# Fitting a minibinder to the loops of L-threonylcarbamoyladenylate synthase

How does a small helical protein grip a surface made mostly of loops? This site on L-threonylcarbamoyladenylate synthase from Thermoprotei mixes prolines, valines and other nonpolar residues with charged ones. Covering nonpolar surface generally favors association, but stripping water from a polar group is costly unless that group finds a new partner.

The target sequence is: MLNGSSTMSKPIILKVNPEKPDIEKIREAAMIVKSGGIIVYPTDTVYGLGATPLNEKAVLRVFRVKERDLSKPLPVLISTLEEGFKLGIFNSRALKLARKFWPGPLTIIVRKKKHVPSVVTGGKEGIGLRIPNYEVTLKLIELCGGAIIGTSANKSGFKAAKSAEEALRILNGKVDLILDAGPSPGGVPSTIVDVTGDMVKIIRIGPIMPDEIEKALGEPVEVIPKPPRVKGK

The starting minibinder, 73 residues long, is: MREYTGKEIAERLLQALLAEKEEHPDAESYLQYMKYLVKKNRELVEAMMEEVKREGLFTEEEYEMLKKFVESA

Predicted structure:
Amino acid sequence: MLNGSSTMSKPIILKVNPEKPDIEKIREAAMIVKSGGIIVYPTDTVYGLGATPLNEKAVLRVFRVKERDLSKPLPVLISTLEEGFKLGIFNSRALKLARKFWPGPLTIIVRKKKHVPSVVTGGKEGIGLRIPNYEVTLKLIELCGGAIIGTSANKSGFKAAKSAEEALRILNGKVDLILDAGPSPGGVPSTIVDVTGDMVKIIRIGPIMPDEIEKALGEPVEVIPKPPRVKGK
Amino acid sequence: MREYTGKEIAERLLQALLAEKEEHPDAESYLQYMKYLVKKNRELVEAMMEEVKREGLFTEEEYEMLKKFVESA
Repeated sequence: MLNGSSTMSKPIILKVNPEKPDIEKIREAAMIVKSGGIIVYPTDTVYGLGATPLNEKAVLRVFRVKERDLSKPLPVLISTLEEGFKLGIFNSRALKLARKFWPGPLTIIVRKKKHVPSVVTGGKEGIGLRIPNYEVTLKLIELCGGAIIGTSANKSGFKAAKSAEEALRILNGKVDLILDAGPSPGGVPSTIVDVTGDMVKIIRIGPIMPDEIEKALGEPVEVIPKPPRVKGK
Repeated sequence: MREYTGKEIAERLLQALLAEKEEHPDAESYLQYMKYLVKKNRELVEAMMEEVKREGLFTEEEYEMLKKFVESA
């Protein structure tokens, strides 16, 4: 008989100082991810919920934890542009945006490569990639082998967690580890831009405004977002 | 940004402001977009606000929400 463990599930909680992170704690978190576990981790925007993108069982667990529609793509955080080339096909627009805004709060949707599991992209051809501007996260991704699922640490219909404490309250019992680096510095999810079609499309407006994208590309962009629906409306 | 009428901008803005009052998780990001729309279409939005007031298209409370946002954008 397990002493209370069979009736309770507690994540490992590792605190790191984001200014001088303990690499061995980050390595411990990375080993959980590489073993097929799922973790909560800090980013330059909000806290993320992560898994190895090439482990379909772990990715499906992320969908279950978030109660997320399987048809909705999960973004992937990468440690370097070279790691991005392993996952997606970067056209000239994608390269211009990556050079300008990465590391930073811009997710770029490019065509995925065939070996990336369809579950990651909800069966769609586009994969959202981002190099985060946060030392703890970059080291974590590197130690995970260059890529990690980078969806927000929340359930559908809830605001993204901006601290490990918030993530713990929302996701306690659902994840294997929480890497706690204190409050997230950005607090707003990334801007998402899709460069796979004829027109560049802004799918979500975050810290980088459409004008900044247009200036970087030297061409107009289409802004897609619609007003969020209010309950009962 | 394609062709939006002033009324469409006002309706989208009002929905986003109501979503903010309900603490909808996407409201903050969408309101940054609406600020962008107002700045890019300032003249159209200002004409829309005059029409909205003249024609009584929104409640008093709704109009004040729109007015405050447009003035601050």

Nothing here is measured: the structures are computed, and every effect on binding is a prediction model's presumably sensible guess.

Each mutant is made from the working design, the best so far, and compared with it. All substitutions are in the binder, and residues numbered above 150 belong to the target. We begin with a design that has no reliable placement on the target.

## The binder's first two helices and their connecting loop

What happens if we change Ala19 to Trp, in helix 1? The mutant underperforms in silico. A large indole ring offers far more surface than a methyl group, but neither version settles into a dependable pose, so contacts cannot explain the loss.

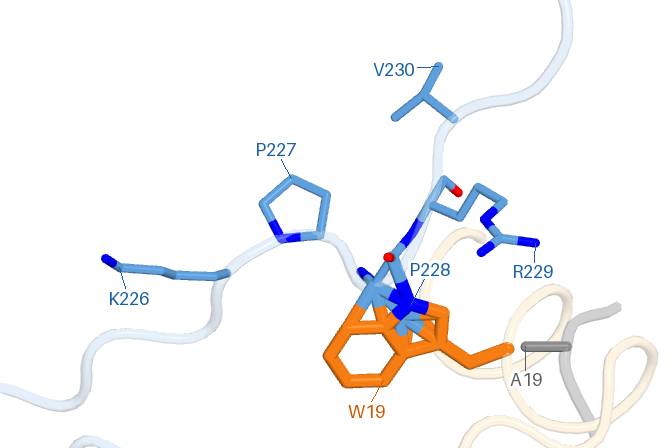
Ala19 to Trp is shown with target residues Lys226 through Val230, the old side chain in gray, the new in orange and the target in blue. Each close-up shows one of several predicted models, with close polar atoms joined by dashes; the text goes by what most predictions agree on, which may be fewer bonds.

How about Ala27 to Arg, in helix 2? Predicted affinity falls. The substitution adds a long, positively charged side chain, but the binder's position remains too uncertain to say what it meets.

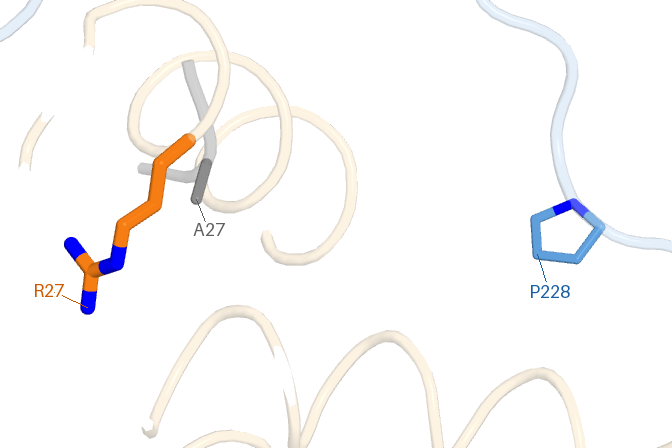
Ala27 to Arg is shown with target Pro228.

What does Asp26 to Ile do, one residue earlier? It also underperforms in silico. A branched hydrocarbon replaces a carboxylate, and we still have no trustworthy interface to interpret.

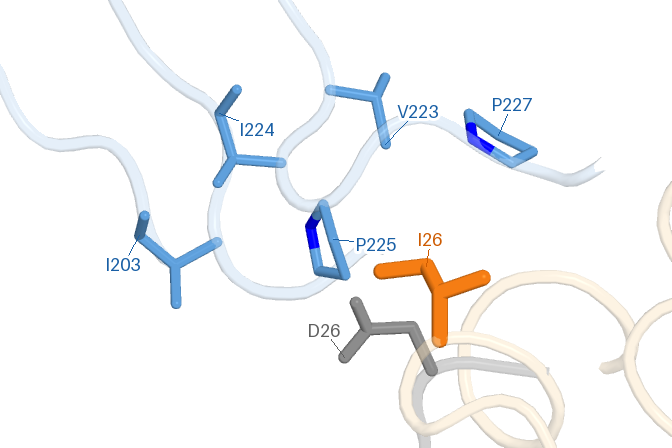
Asp26 to Ile appears with target Ile203, Val223, Ile224, Pro225 and Pro227, the old binder laid onto the new pose.

What if we combine Gln15 to Leu and Ala19 to Gln in helix 1 with Tyr30 to Glu in helix 2? Predicted affinity drops. The docking is unresolved before and after, and we cannot divide the blame among the substitutions.

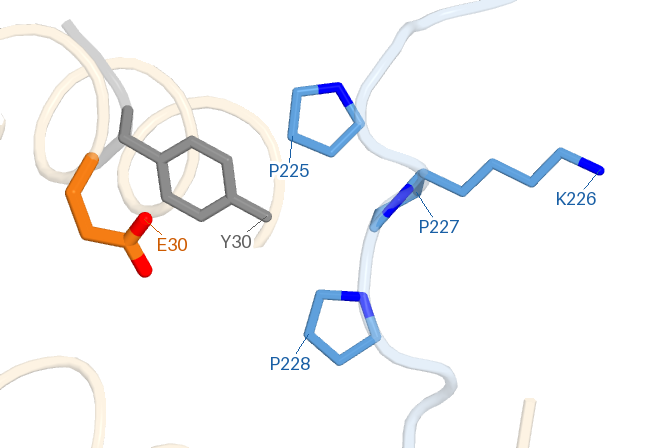
Tyr30 to Glu is shown with target Pro225, Lys226, Pro227 and Pro228.

How does Ser29 to Leu fare, in helix 2? Predicted affinity is about the same. Trading a small polar side chain for a bulky nonpolar one leaves the placement in doubt, and we keep the serine.

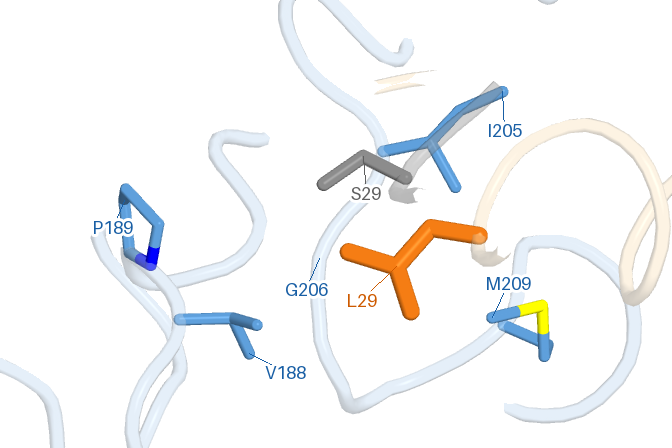
Ser29 to Leu appears with target Val188, Pro189, Ile205, Gly206 and Met209.

And Ala16 to Arg, back in helix 1? In silico, this mutant underperforms the starting design. It brings both bulk and charge, but without a credible pose we cannot tell whether either is responsible.

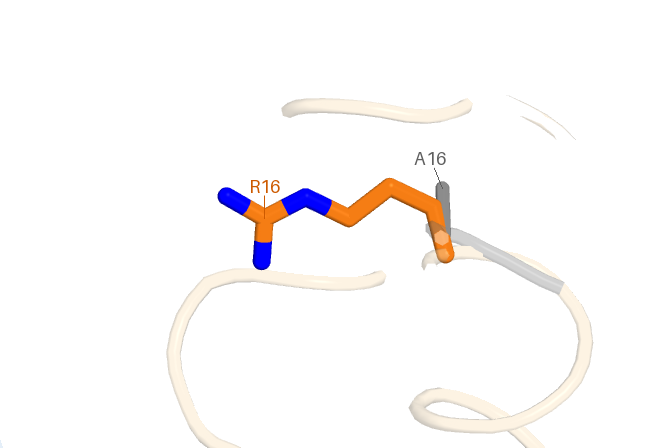
Ala16 to Arg is shown with the old binder laid onto the new pose and no target residue close enough to draw.

What comes of reversing a charge in the connecting loop, with Glu23 to Arg? Predicted affinity hardly moves. Arg23 finds no consistent partner on the target, which may be why. The starting sequence is still our working design.

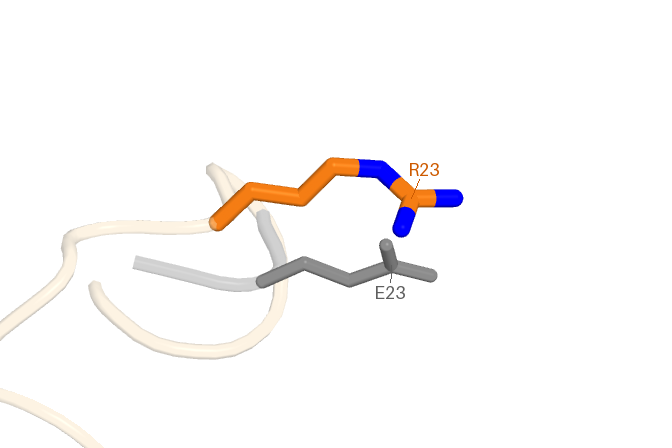
Glu23 to Arg is shown with no target residue within drawing range.

## Helix 2 and the surface around target Ile205

What follows from removing a hydroxyl in helix 2, with Tyr33 to Phe? Predicted affinity rises sharply. The previously unsettled binder now has a defined pose, with Phe33 resting against target Ile205 and Pro210. A plain aromatic ring probably suits these nonpolar neighbors because it has no hydroxyl to pull out of water. This mutant becomes the working design.

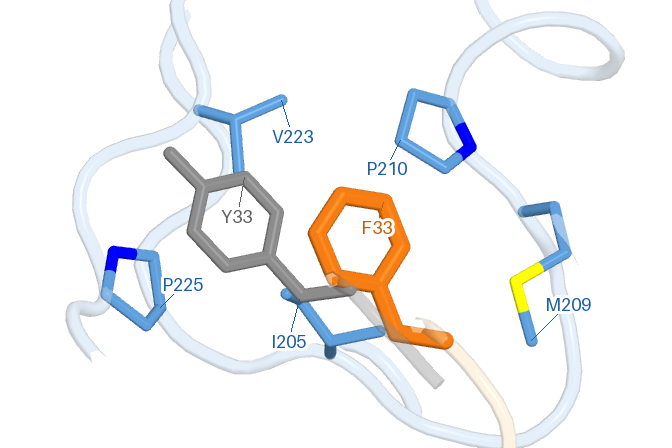
Tyr33 to Phe appears with target Ile205, Met209, Pro210, Val223 and Pro225.

What if we now introduce Ala19 to Tyr in helix 1, His24 to Trp in the loop and Glu28 to Trp in helix 2? The mutant underperforms badly in silico. In the working design, Ala19 and His24 lie against target Pro228, while Glu28 touches target Val188 and forms a salt bridge with Lys162. The mutant has no dependable pose. Crowding by the larger rings or loss of the charge pair could be the cause, but neither is tested alone.

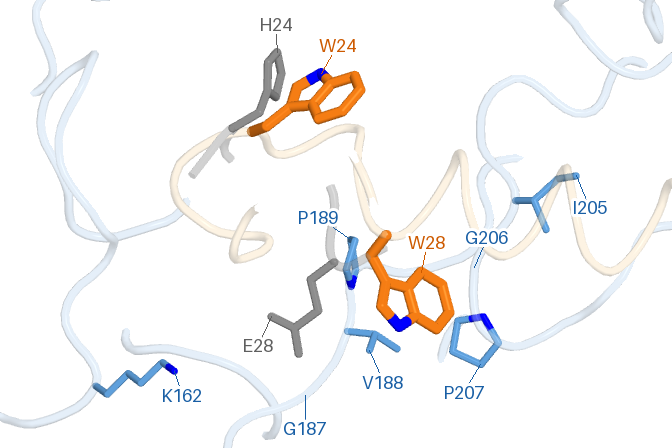
Glu28 to Trp and His24 to Trp are shown with target residues including Lys162, Val188, Ile205 and Pro207.

What does Ser29 to Ala do, in helix 2? It outperforms the working design in silico. Ser29 only grazes target Val188, Pro189 and Ile205, whereas Ala29 sits against Val188, and binder Tyr36 gains contact with target Pro210. A methyl group plausibly fits this nonpolar spot better, and alanine also favors helices. Leucine made little difference here, although that mutant lacked Phe33, so we cannot infer a size limit. We carry Ala29 forward.

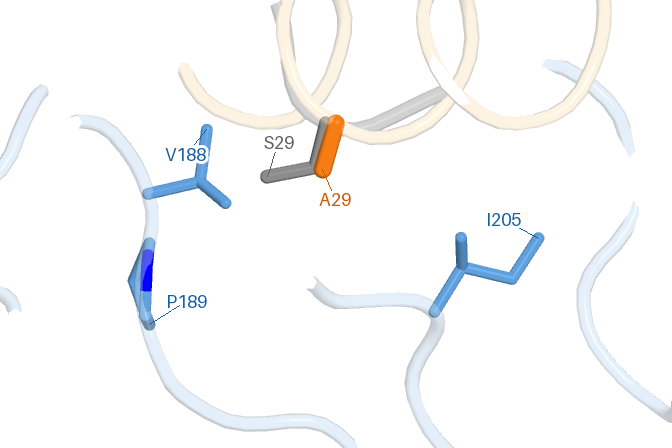
Ser29 to Ala appears with target Val188, Pro189 and Ile205.

What about lengthening a side chain early in helix 2, with Asp26 to Glu? Predicted affinity is essentially unchanged. Both residues carry the same charge and lean on target Pro228, so the extra methylene seems to add little. Asp26 stays.

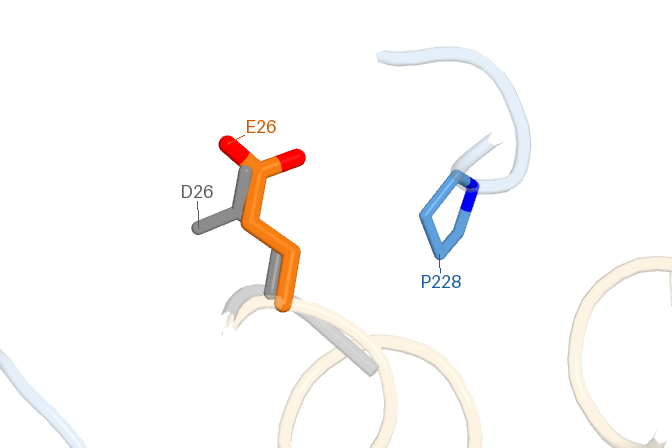
Asp26 to Glu is shown with target Pro228.

With Ala29 in place, what is the effect of Phe33 to Tyr? Predicted affinity falls steeply. The ring still meets target Ile205 and Pro210, but exchanges Val223 for Met209. Binder Met1 loses target Pro210 and Val223, and binder Asp26 loses Pro228. Target Asp211 gains a hydrogen bond from Tyr36 and a salt bridge from Lys40, which evidently do not compensate. The hydroxyl appears to shift the binder away from better nonpolar packing, so we keep Phe33.

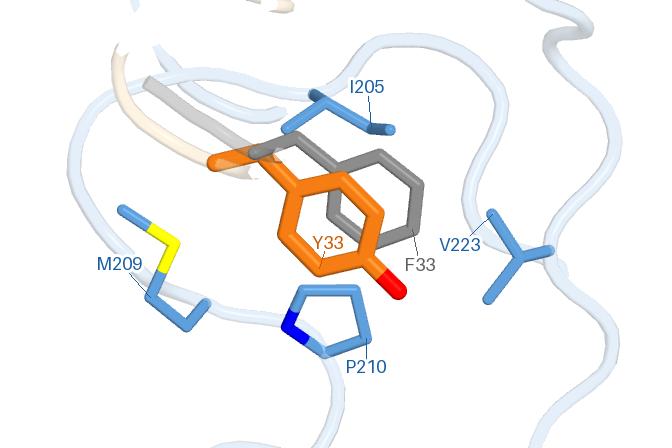
Phe33 to Tyr appears with target Ile205, Met209, Pro210 and Val223.

## From target Met209 to the proline-rich tail

How does the binder respond to Met1 to His at its N terminus, Gln15 to Leu in helix 1 and Asp26 to Phe in helix 2? It underperforms by a wide margin in silico. Beforehand, Met1 nestles against target Pro210 and Val223 and makes a backbone hydrogen bond to Glu214, while Gln15 and Asp26 meet target Pro227 and Pro228, respectively. Afterward, the binder cannot be placed reliably. Histidine may be a poor stand-in for flexible, nonpolar methionine, though the other substitutions could matter as much.

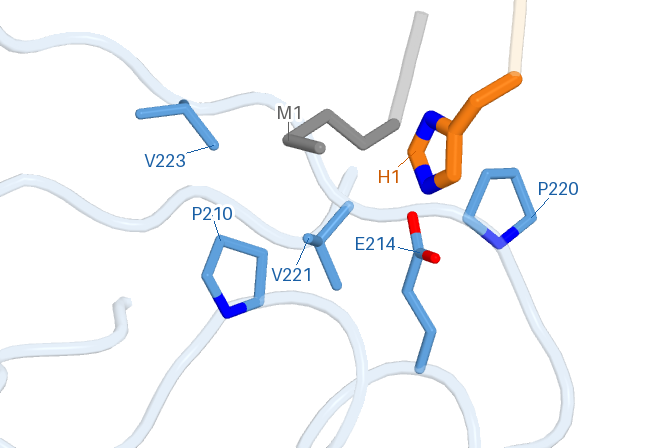
Met1 to His is shown with target Pro210, Glu214, Pro220, Val221 and Val223, the mutant laid onto the earlier design's pose.

What of an all-polar set, Gln15 to Ser and Glu22 to Gln in helix 1 with Asp26 to Asn in helix 2? Predicted affinity plunges. The original residues touch target Pro227, Val230 and Pro228, respectively, and the mutant's pose is uncertain. Removing negative charges may weaken attraction to a tail bearing Lys226 and Arg229, or serine may be too short to reach Pro227. This mutant cannot separate those explanations.

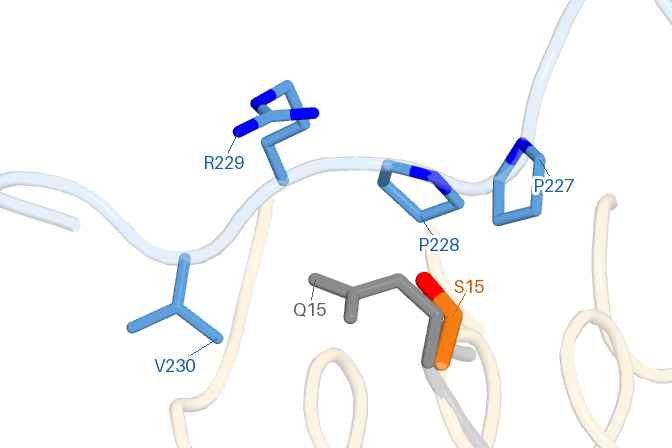
Gln15 to Ser is shown with target Pro227 through Val230, the mutant laid onto the earlier design's pose.

Farther along helix 2, what does Tyr36 to Glu do? It brings a large fall in predicted affinity. Tyr36 lies across target Met209, Pro210 and Asp211, and with glutamate there, no convincing pose remains. The likely reasons are the loss of a broad ring over nonpolar surface and the arrival of a negative charge near Asp211.

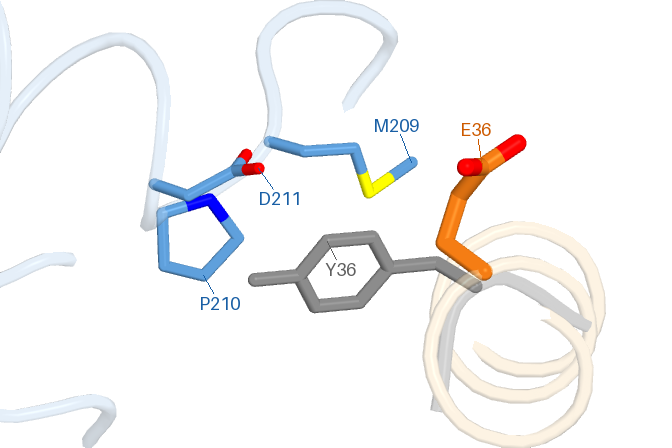
Tyr36 to Glu is shown with target Met209, Pro210 and Asp211, the mutant laid onto the earlier design's pose.

And Ala16 to Leu, in helix 1? This mutant underperforms severely in silico. Ala16 just brushes target Pro227, and leucine leaves the docking unresolved. A light contact need not mean spare room: the larger side chain may crowd the target or disturb the binder's own helices. The earlier loss with arginine fits that reading.

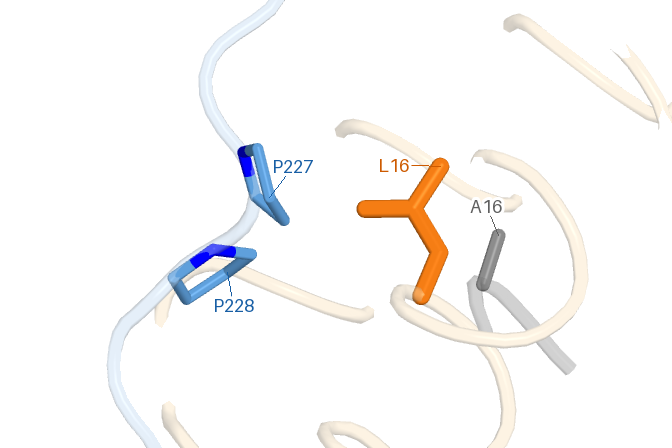
Ala16 to Leu appears with target Pro227 and Pro228.

What happens with Arg12 to Tyr and Gln15 to Glu in helix 1, together with Tyr30 to Trp in helix 2? Predicted affinity rises, and we keep all three. Positions 12 and 15 still rest on target Pro227. Trp30 retains the tyrosine's contacts with target Ile205, Lys226, Pro227 and Pro228, and also reaches Pro225. Elsewhere, binder Tyr36 gains a hydrogen bond to the backbone of target Asp211, while Ala19 and Asp26 part from target Pro228, and Pro25 from target Gly157. Aromatic rings often stack well on prolines, and a more negative binder may suit the basic tail, but no single substitution can claim the gain.

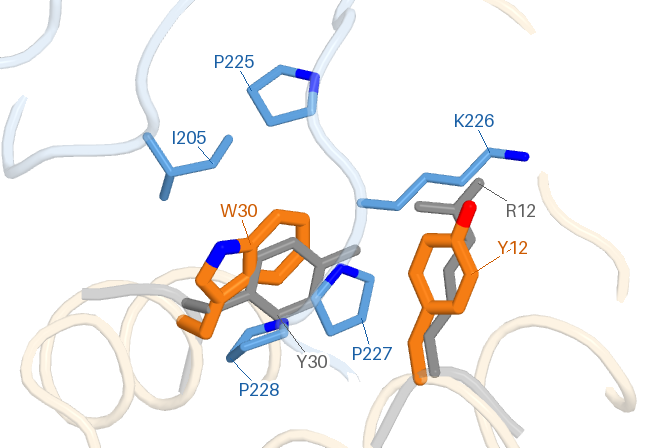
Tyr30 to Trp and Arg12 to Tyr are shown with target Ile205 and Pro225 through Pro228.

## The whole interface

This last mutant is the best design overall. Carrying Arg12 to Tyr, Gln15 to Glu, Ser29 to Ala, Tyr30 to Trp and Tyr33 to Phe, it far outperforms the start in silico and has a confidently predicted interface.

Its sequence is: MREYTGKEIAEYLLEALLAEKEEHPDAEAWLQFMKYLVKKNRELVEAMMEEVKREGLFTEEEYEMLKKFVESA

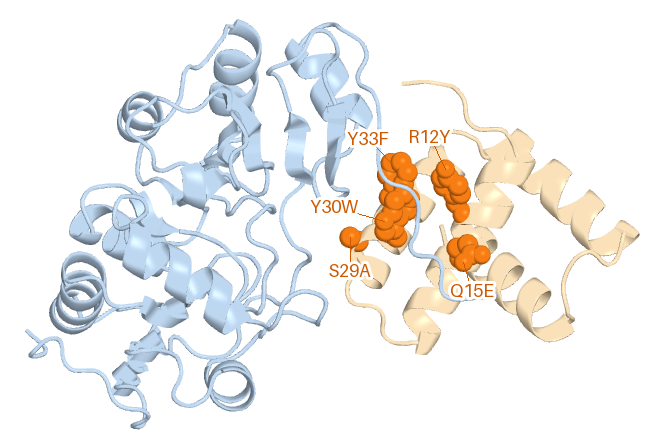
The final complex shows the target in pale blue and the binder in pale orange, with side chains that differ from the start as orange spheres.

So what does this target want from a binder? The predictions favor a largely nonpolar face on helix 2. Single substitutions give the clearest support to Phe33, a hydroxyl-free ring against target Ile205 and Pro210; Ala29, a small nonpolar residue against Val188 and Ile205; and Tyr36, a broad ring over Met209, Pro210 and Asp211.

With less certainty, because they change only in groups, the predictions favor aromatic Trp30 and Tyr12 against the target's tail prolines, acidic Glu15 and Glu22 along that tail, Met1 on target Pro210 and Val223, and Glu28 paired with target Lys162. Either aspartate or glutamate serves at binder position 26.

On the binder, the predictions argue against a hydroxyl on the ring at 33, glutamate at 36, bulk at 16, and large rings introduced together at 19, 24 and 28. They also suggest that new hydrogen bonds and salt bridges are a poor trade here when they come at the cost of nonpolar packing.